User: How does a nanobody grip a surface where charged side chains, aromatic rings and exposed backbone lie side by side? The target is DNA-directed RNA polymerase subunit epsilon.

Target sequence: MIFKVYYQESKKQNPKRENTHALYLDAVDYPTARAAVEENTPFNVEHIEQLSEKALAYEQQSPDFKLTEF

Starting nanobody: QVQLQESGGGLVQAGGSLRLSCAASGRTSDIYAMGWFRKAPGKEREFVAAIDLSTGFTYYADSVKGRFAFSRDNAKNTVYLQMNSLKPEDTAVYYCVASDKGFSSLILGRPDYYWGQGTQVTVSS

Here is the predicted structure of the unmutated complex.
């Protein structure tokens, strides 16, 4: 399953919309996706969205789309 | 809660231009996407355009692609829809929408987003 992870680069930052970033990863379920980000990054995870096949197709139209591997 | 306030609607002749604005207030740090839908009399609500606030990616319905341009001002929590080459079929109430669920959720038309009150756009022939 593909997950879109919305995050900020530091846990010490105040949450602001302009500081929110996204990454995409392949994981077997939501708990695995969350654990992968939390164990491999210092990021503040704001939200995780599971992408359906149709939703993933929309995201893949972005020229900057890529899967993150840890 | 998030509140959305649209402006910039009005009457314009075919071939003309309008710029819609939508200002977001409230808990805007939880908003990951914003967009525009429109409702014409006798038609269902129709997706127009959306922006992913985390990546800056914009997506347009085929009927407006090349004529409408989405932009944002992050410092003001405001998004804009520049509408060019307007046609009578663009006549509708335009609604700003925002999603705390994500960009794809907004594009797929899920019921969990925030809606503005709408602004009328009328394009005369």
């Amino acid at each position: 399953m593909i997950f879109k992870v919305y995050y900020q680069e530091s846990k010490k930052q105040n949450p602001k919309r302009e500081n929110t970033h996204a990454l995409y990863l392949d994981a077997v379920d939501y708990p695995t996706a969350r654990a992968a980000v939390e164990e491999n990054t210092p990021f503040n995870v704001e939200h995780i969205e599971q992408l359906s096949e149709k939703a993933l197709a929309y995201e893949q139209q972005s020229p900057d789309f890529k899967l993150t591997e840890f | 809660q998030v509140q959305l306030q649209e402006s910039g609607g009005g009457l314009v002749q075919a071939g003309g231009s309008l710029r819609l604005s939508c200002a977001a207030s409230g808990r805007t740090s939880d908003i990951y996407a914003m967009g525009w839908f429109r409702k014409a009399p006798g038609k269902e609500r129709e997706f127009v355009a959306a922006i992913d606030l985390s990546t800056g990616f914009t997506y347009y319905a085929d009927s407006v692609k090349g004529r409408f341009a989405f932009s944002r001002d992050n410092a003001k929590n405001t998004v804009y829809l520049q509408m060019n080459s307007l046609k009578p079929e663009d006549t509708a109430v335009y609604y700003c929408v925002a999603s705390d669920k994500g960009f794809s959720s907004l594009i797929l038309g899920r019921p969990d987003y925030y809606w503005g009150q709408g602004t009328q756009v009328t394009v005369s022939s």

Advisor: It has to cover the greasy parts while giving the polar groups partners in place of the water they lose. Here the binder's CDR1 lies near target Tyr6 and His47, CDR2 stretches from target Lys4 to Ser62, and CDR3 meets the strand carrying Glu49 and the helix carrying Tyr58. Numbering is sequential along each chain, without an antibody scheme. All structures and binding effects here are model predictions, so experiments might show something different.

User: What happens in the first round, with M34S/D52E/I107L?

Advisor: The variant is predicted to bind much more weakly. Binder Asp52 starts in a salt bridge with target Lys4, Ile107 rests against target Tyr58, and Met34 only grazes target Arg17. No reliable pose emerges afterward, so the cause is unclear. The starting sequence remains the working design.

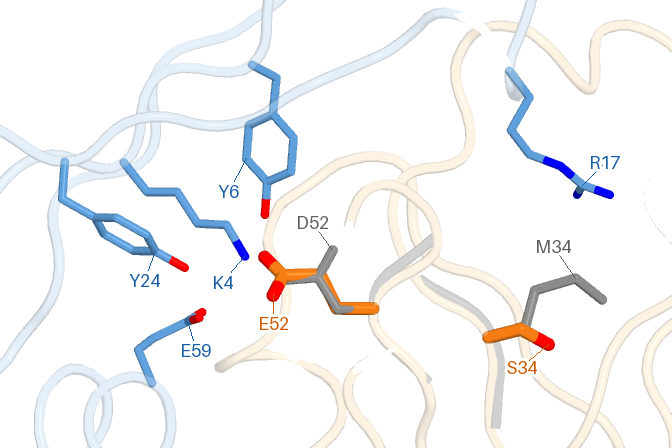
D52E and M34S are overlaid on the earlier pose near target Lys4, Arg17 and Glu59, with old side chains gray, new ones orange and target residues blue. Here and below, any dashes link polar atoms that lie close in one sampled model; the text follows the consensus of the predictions, so the two can differ.

User: What about Y32P/S104D?

Advisor: The modelled interface deteriorates sharply, leaving no trustworthy pose. Proline removes the CDR1 ring that meets target Tyr6, Thr20 and His47. Aspartate puts a negative charge where binder Ser104 hydrogen-bonds to target Glu59. Either could be costly.

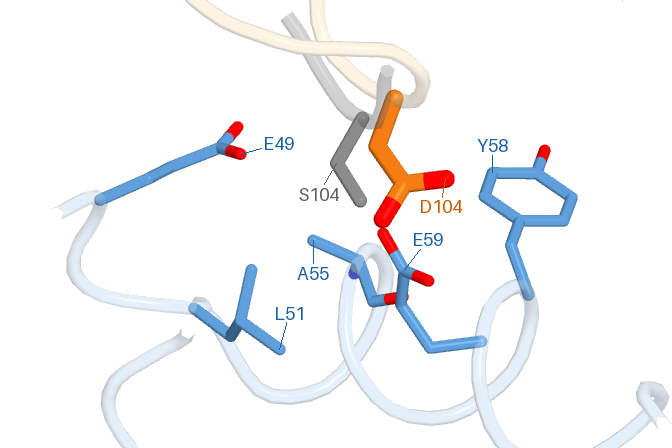
S104D is overlaid on the earlier pose near target Glu49, Ala55 and Glu59.

User: And S54N/Y59F, both in CDR2?

Advisor: This pair is expected to hurt. Binder Ser54 sits against target Tyr6, Thr20 and His21, while Tyr59 touches target Tyr58 and Gln61. One gains a larger polar group and the other loses its hydroxyl, but the variant's placement is too uncertain to show which matters.

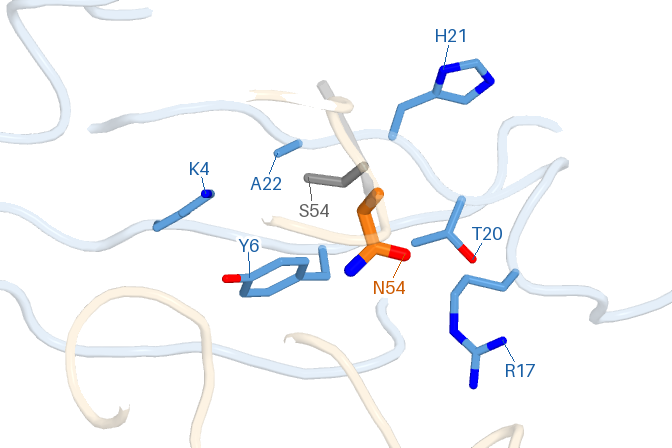
S54N is shown near target Tyr6, Thr20 and His21.

User: How does S29W/F57H/S105R fare?

Advisor: It is predicted to bind more weakly, again without a dependable pose. Bulky residues replace binder Ser29, which skims target Arg17, and Ser105, whose backbone bonds to target Glu49. A more polar ring replaces Phe57 beside target Gln61 and Ser62. Their effects cannot be separated.

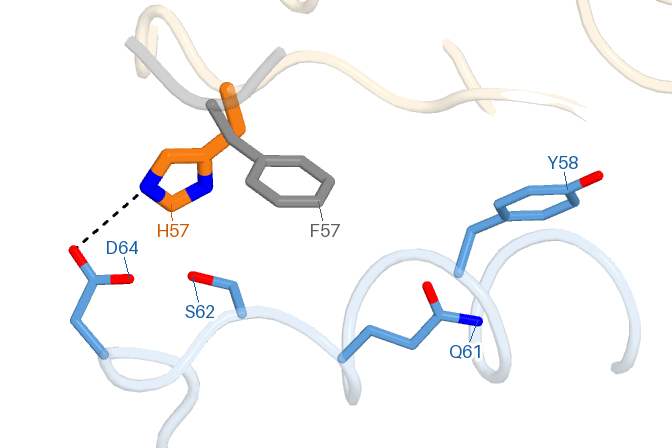
F57H is shown near target Tyr58, Gln61 and Ser62.

User: What does I107V do alone?

Advisor: Much weaker binding is predicted. Valine is one carbon smaller than the CDR3 isoleucine lying against target Tyr58, so it may fall short of that ring. This is an inference, as the variant cannot be placed with confidence.

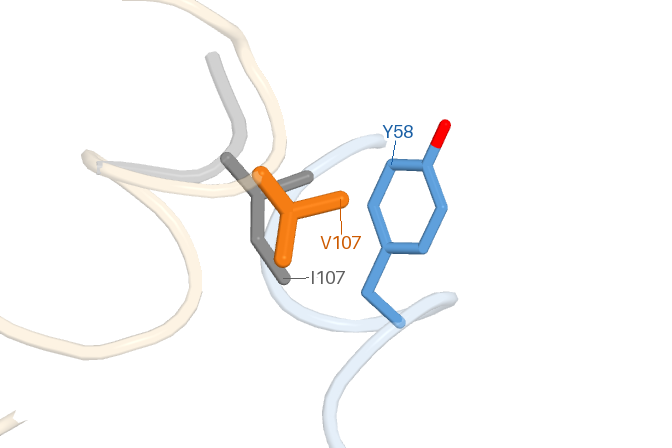
I107V is shown beside target Tyr58.

User: And L108D, next door?

Advisor: The modelled interface improves. Binder Leu108 leans on target Lys54 and Tyr58, whereas aspartate hydrogen-bonds to target Ser52, suggesting that a polar group suits this spot. The surroundings shift too: framework Phe47 reaches target Tyr58, binder Tyr59 moves from target Gln61 to Glu59, and binder Ser104 leaves target Ala55 and Glu59 for Leu51. L108D enters the working design.

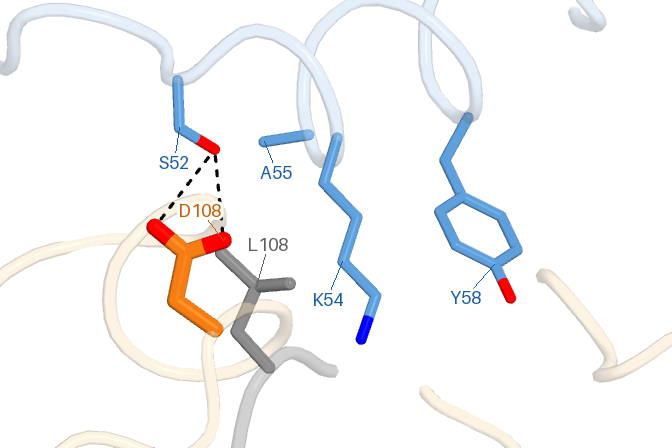
L108D is shown near target Ser52, Lys54 and Tyr58.

User: What comes of adding I31L/S54I?

Advisor: The design is predicted to bind more tightly. Binder Ile31 has no consistent contact, but Leu31 hydrogen-bonds through its backbone to target Arg17, as Asp30 now does. Ile54 keeps serine's contacts with target Tyr6 and Thr20 and adds Arg17 and His21, plausibly filling the space better. Neither replacement is isolated, and both are carried forward.

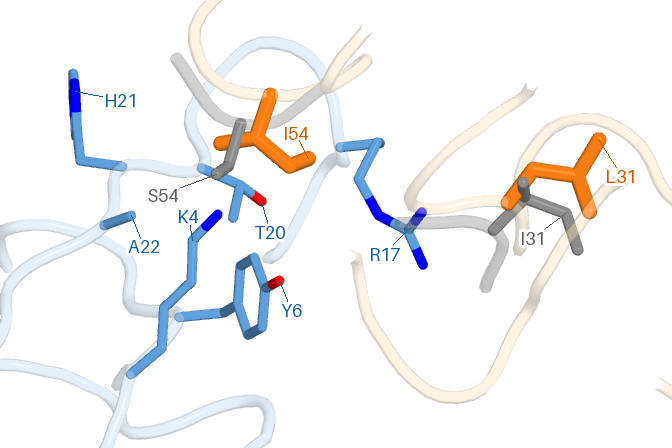
S54I and I31L are shown near target Tyr6, Arg17, Thr20 and His21.

User: How about L31P/Y32F/S104D?

Advisor: Together they are expected to hurt. Binder residues 29 to 31 lose their backbone bonds to target Arg17, and Phe32 lacks the hydroxyl that bonds to target Glu46. Asp104 gains a salt bridge with target Lys4, but sits near the like charges of Glu49 and Glu59 and gives up serine's bonds to Glu49 and Ser52. The new bridge seems insufficient compensation.

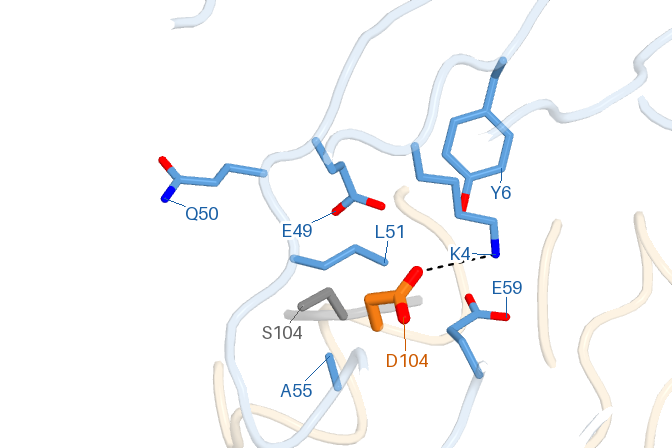
S104D is shown among target Lys4, Glu49, Leu51 and Glu59.

User: What follows from D30N/Y59L/G102R?

Advisor: The modelled interface deteriorates badly, and no convincing pose remains. Leucine cannot reproduce binder Tyr59's hydrogen bond to target Glu59. Arginine may crowd the spot where Gly102 brushes target Tyr6, His47 and Glu49. Whether Asn30 keeps the backbone bond to target Arg17 is unknown.

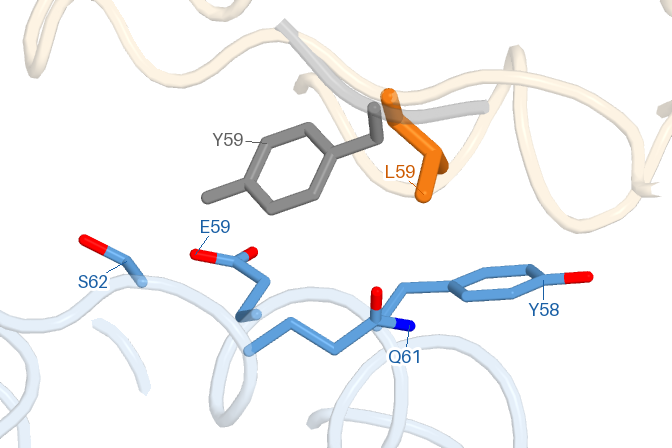
Y59L is shown near target Tyr58 and Glu59.

User: And F103Y/D108N in CDR3?

Advisor: This variant is predicted to bind far more weakly. Binder Tyr103 keeps the backbone bond to target Glu49 and gains contact with Ala55 and Tyr58, but loses the bond to Tyr6. Asn108 only grazes target Ser52, where aspartate makes a hydrogen bond. Both losses may contribute, though they hardly explain so large a drop.

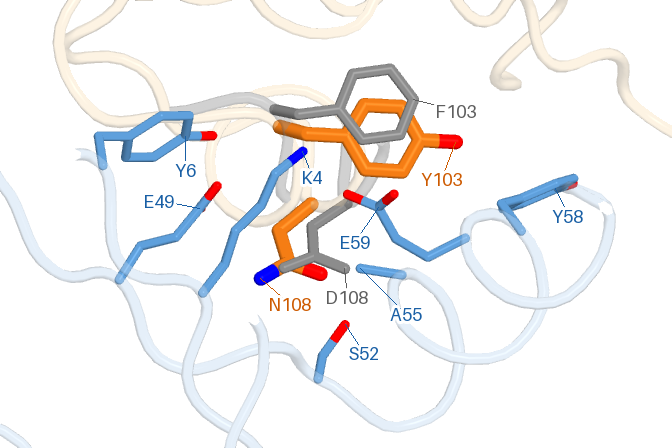
F103Y and D108N are shown near target Tyr6, Glu49, Ser52 and Tyr58.

User: What does D30Y/F57T/Y59D do?

Advisor: It is expected to hurt considerably. Binder Tyr30 loses the backbone bond to target Arg17, and Thr57 retains little of phenylalanine's coverage of target Gln61, Ser62 and Pro63. Asp59 still touches target Tyr58 but no longer bonds to Glu59. Binder Phe47 and Ile107 also lose contacts with that helix, suggesting that this side loosens.

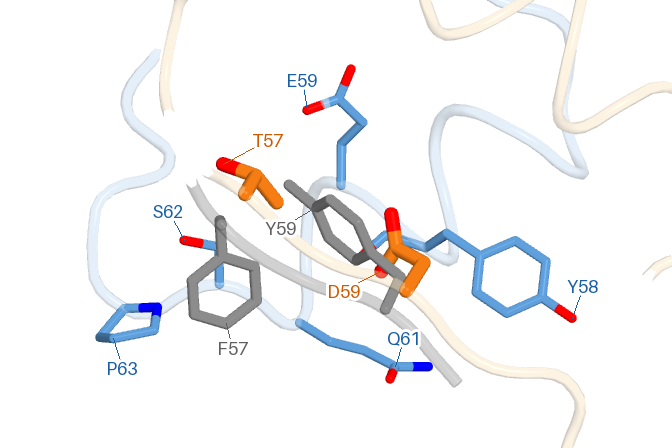
Y59D and F57T are shown near target Tyr58, Glu59 and Ser62.

User: What about F103W alone?

Advisor: The prediction is weaker binding. Binder Trp103 preserves the backbone bonds to target Tyr6 and Glu49 and adds contact with Ala55, yet binder Ser105 loses its backbone bond to Glu49. The larger ring may nudge CDR3 away from the strand.

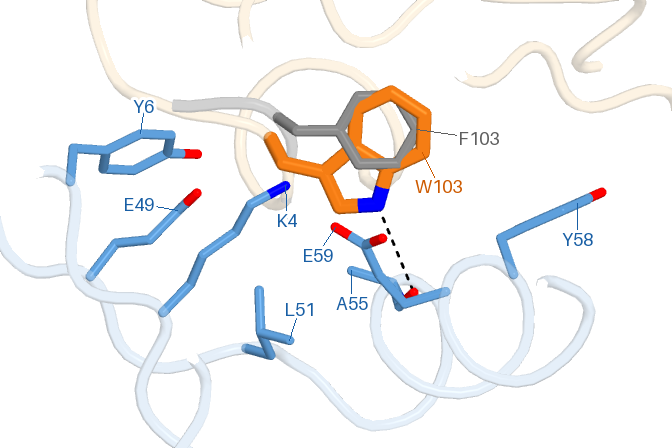
F103W is shown among target Tyr6, Glu49, Ala55 and Glu59.

User: How does D30N/D52V/F57P turn out?

Advisor: The modelled interface deteriorates greatly. Binder Val52 cannot form the salt bridge with target Lys4, Pro57 has no lasting contact, and Asn30 loses the backbone bond to target Arg17. Binder Thr28 and Leu53 pick up Arg17, apparently without making up for these losses.

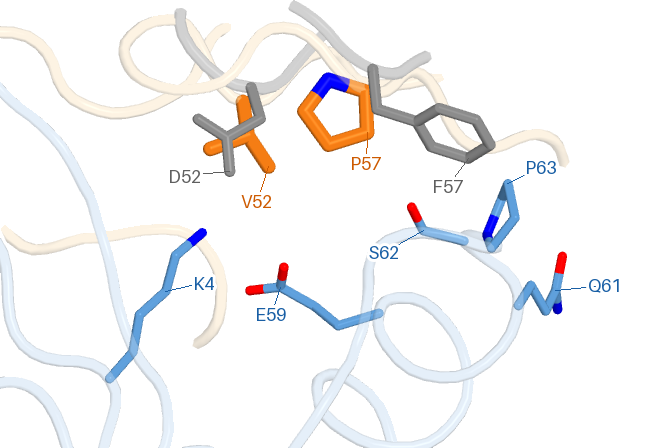
D52V and F57P are shown near target Lys4, Gln61 and Ser62.

User: And S29E/D30W/I54E?

Advisor: Predicted binding is much weaker, with no credible pose. Binder Ser29 and Asp30 reach target Arg17 through their backbone, so an added acid need not help. Glu54 might also bury a charge where isoleucine meets target Tyr6 and Thr20.

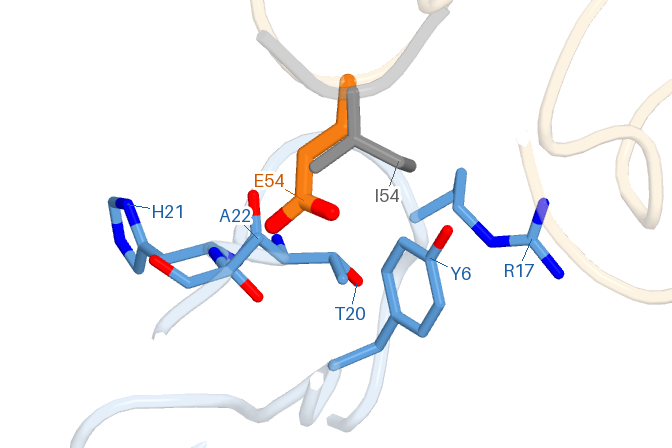
I54E is overlaid on the earlier pose near target Tyr6, Arg17 and Thr20.

User: What happens with D52E/T55M?

Advisor: Predicted binding is essentially unchanged. Binder Glu52 keeps the salt bridge with target Lys4 and is no longer close to Glu59. Met55 reaches target Ala22 and Tyr24, where threonine only skims Ala22. Lost bonds from binder Tyr59 to target Glu59 and from Ser105 to target Glu49 may offset those gains. The working design stays as it is.

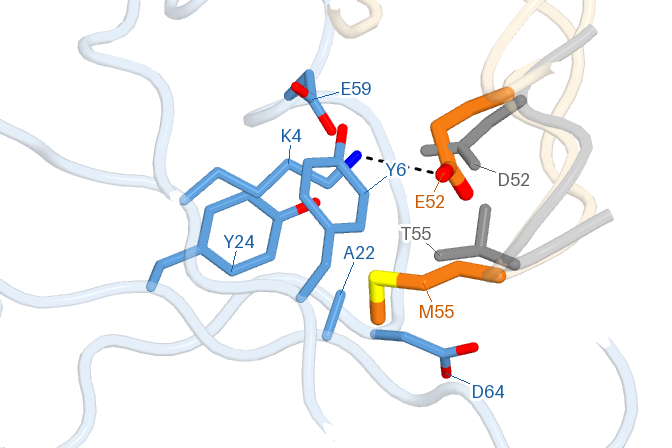
D52E and T55M are shown near target Lys4, Ala22 and Tyr24.

User: What about I54M/S104D/S105A?

Advisor: These replacements are expected to hurt substantially. Binder Met54 loses target His21, and Asp30 loses its bond to target Arg17. Ala105 keeps the backbone bond to target Glu49. Asp104 retains serine's bonds but puts a negative charge beside Glu49, so repulsion is a plausible, unproven contributor.

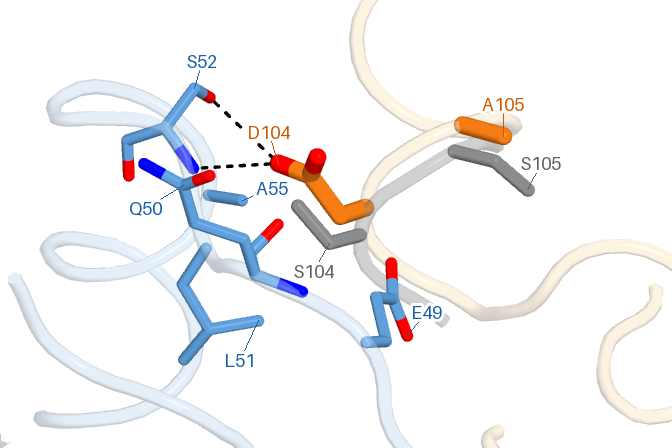
S104D and S105A are shown near target Glu49, Leu51 and Ser52.

User: And F57Y/T58I/I107L?

Advisor: The variant is predicted to bind more tightly. Binder Tyr57 trades phenylalanine's contacts with target Gln61 and Pro63 for a hydrogen bond to the backbone of Ser62. Leu107 covers target Lys54, Ala55 and Tyr58 as isoleucine does, and position 58 of the binder has no regular contact either way. The new bond is a possible explanation, although binder Asp30 and Asp108 lose theirs and Ile54 loses target His21. All three replacements join the working design.

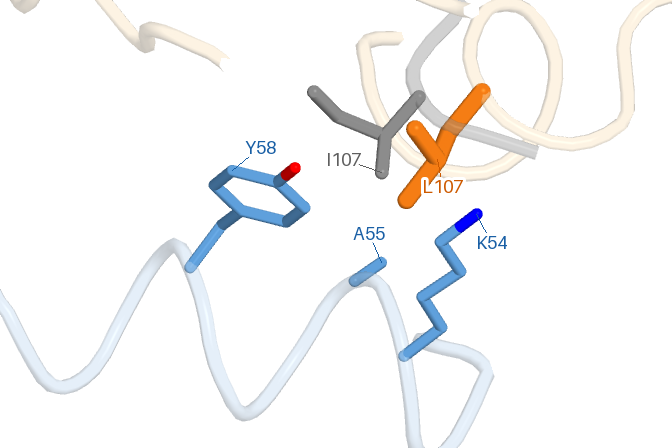
I107L is shown against target Lys54, Ala55 and Tyr58.

User: What does S104G/L107I change?

Advisor: The modelled interface is about as good as before. Binder Gly104 keeps the backbone bond to target Glu49 but gives up Leu51 and Ser52, while Ile107 covers the same helix residues as leucine. Binder Phe103 regains its backbone bond to target Tyr6, and Asp52 and Tyr59 lose bonds to target Tyr6 and Glu59, respectively. Serine's side chain seems dispensable here, but the pair is not adopted.

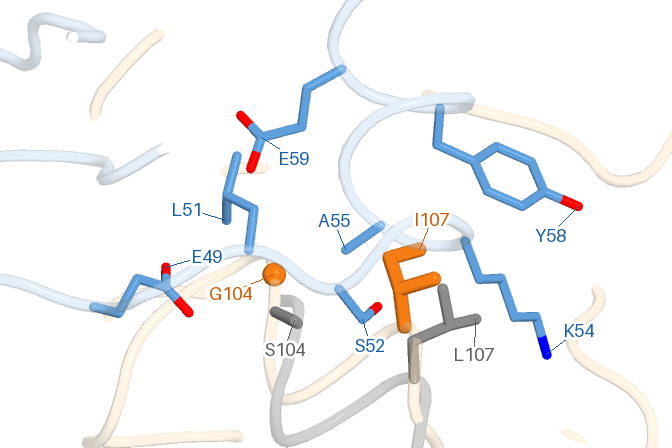
S104G and L107I are shown near target Glu49, Ser52 and Tyr58.

User: Which design is best overall?

Advisor: The one carrying I31L/S54I/F57Y/T58I/I107L/L108D. It has a confidently modelled interface and is predicted to bind much more tightly than the start.

Final design: QVQLQESGGGLVQAGGSLRLSCAASGRTSDLYAMGWFRKAPGKEREFVAAIDLITGYIYYADSVKGRFAFSRDNAKNTVYLQMNSLKPEDTAVYYCVASDKGFSSLLDGRPDYYWGQGTQVTVSS

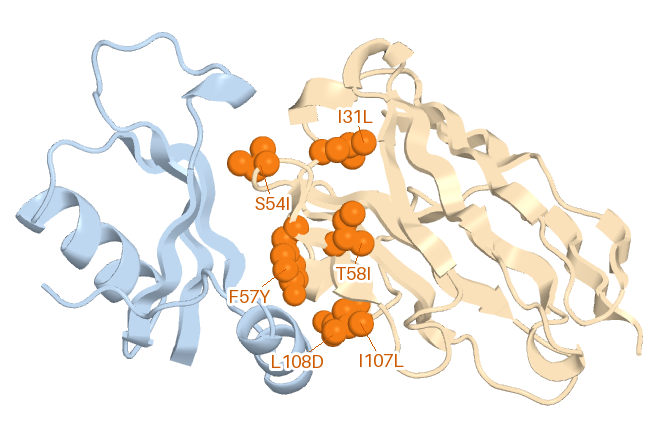
The whole final complex is shown with the target pale blue, the binder pale orange and the replaced side chains as orange spheres.

User: So what does this target want from a binder?

Advisor: The predictions favor backbone hydrogen bonds from CDR3 to target His47 and Glu49, and from CDR1 to target Arg17. Around these, they favor binder phenylalanine at 103, a small neutral residue at 104, and leucine or isoleucine at 107 against the target helix. Aspartate is preferred to leucine at 108, although its bond to target Ser52 does not persist.

Elsewhere in the binder, they favor an acid at 52 for target Lys4, isoleucine at 54 against target Tyr6 and Thr20, and tyrosines at 32, 57 and 59 to hydrogen-bond with target Glu46, Ser62 and Glu59, respectively. These preferences come from grouped replacements, so they are less certain.

The clearest things to avoid are valine at 107 and tryptophan at 103, each predicted to weaken binding on its own. The predictions also argue, more tentatively, against aspartate at 104 beside the target's glutamates, prolines in the contacting loops, and removing the rings at 57 and 59.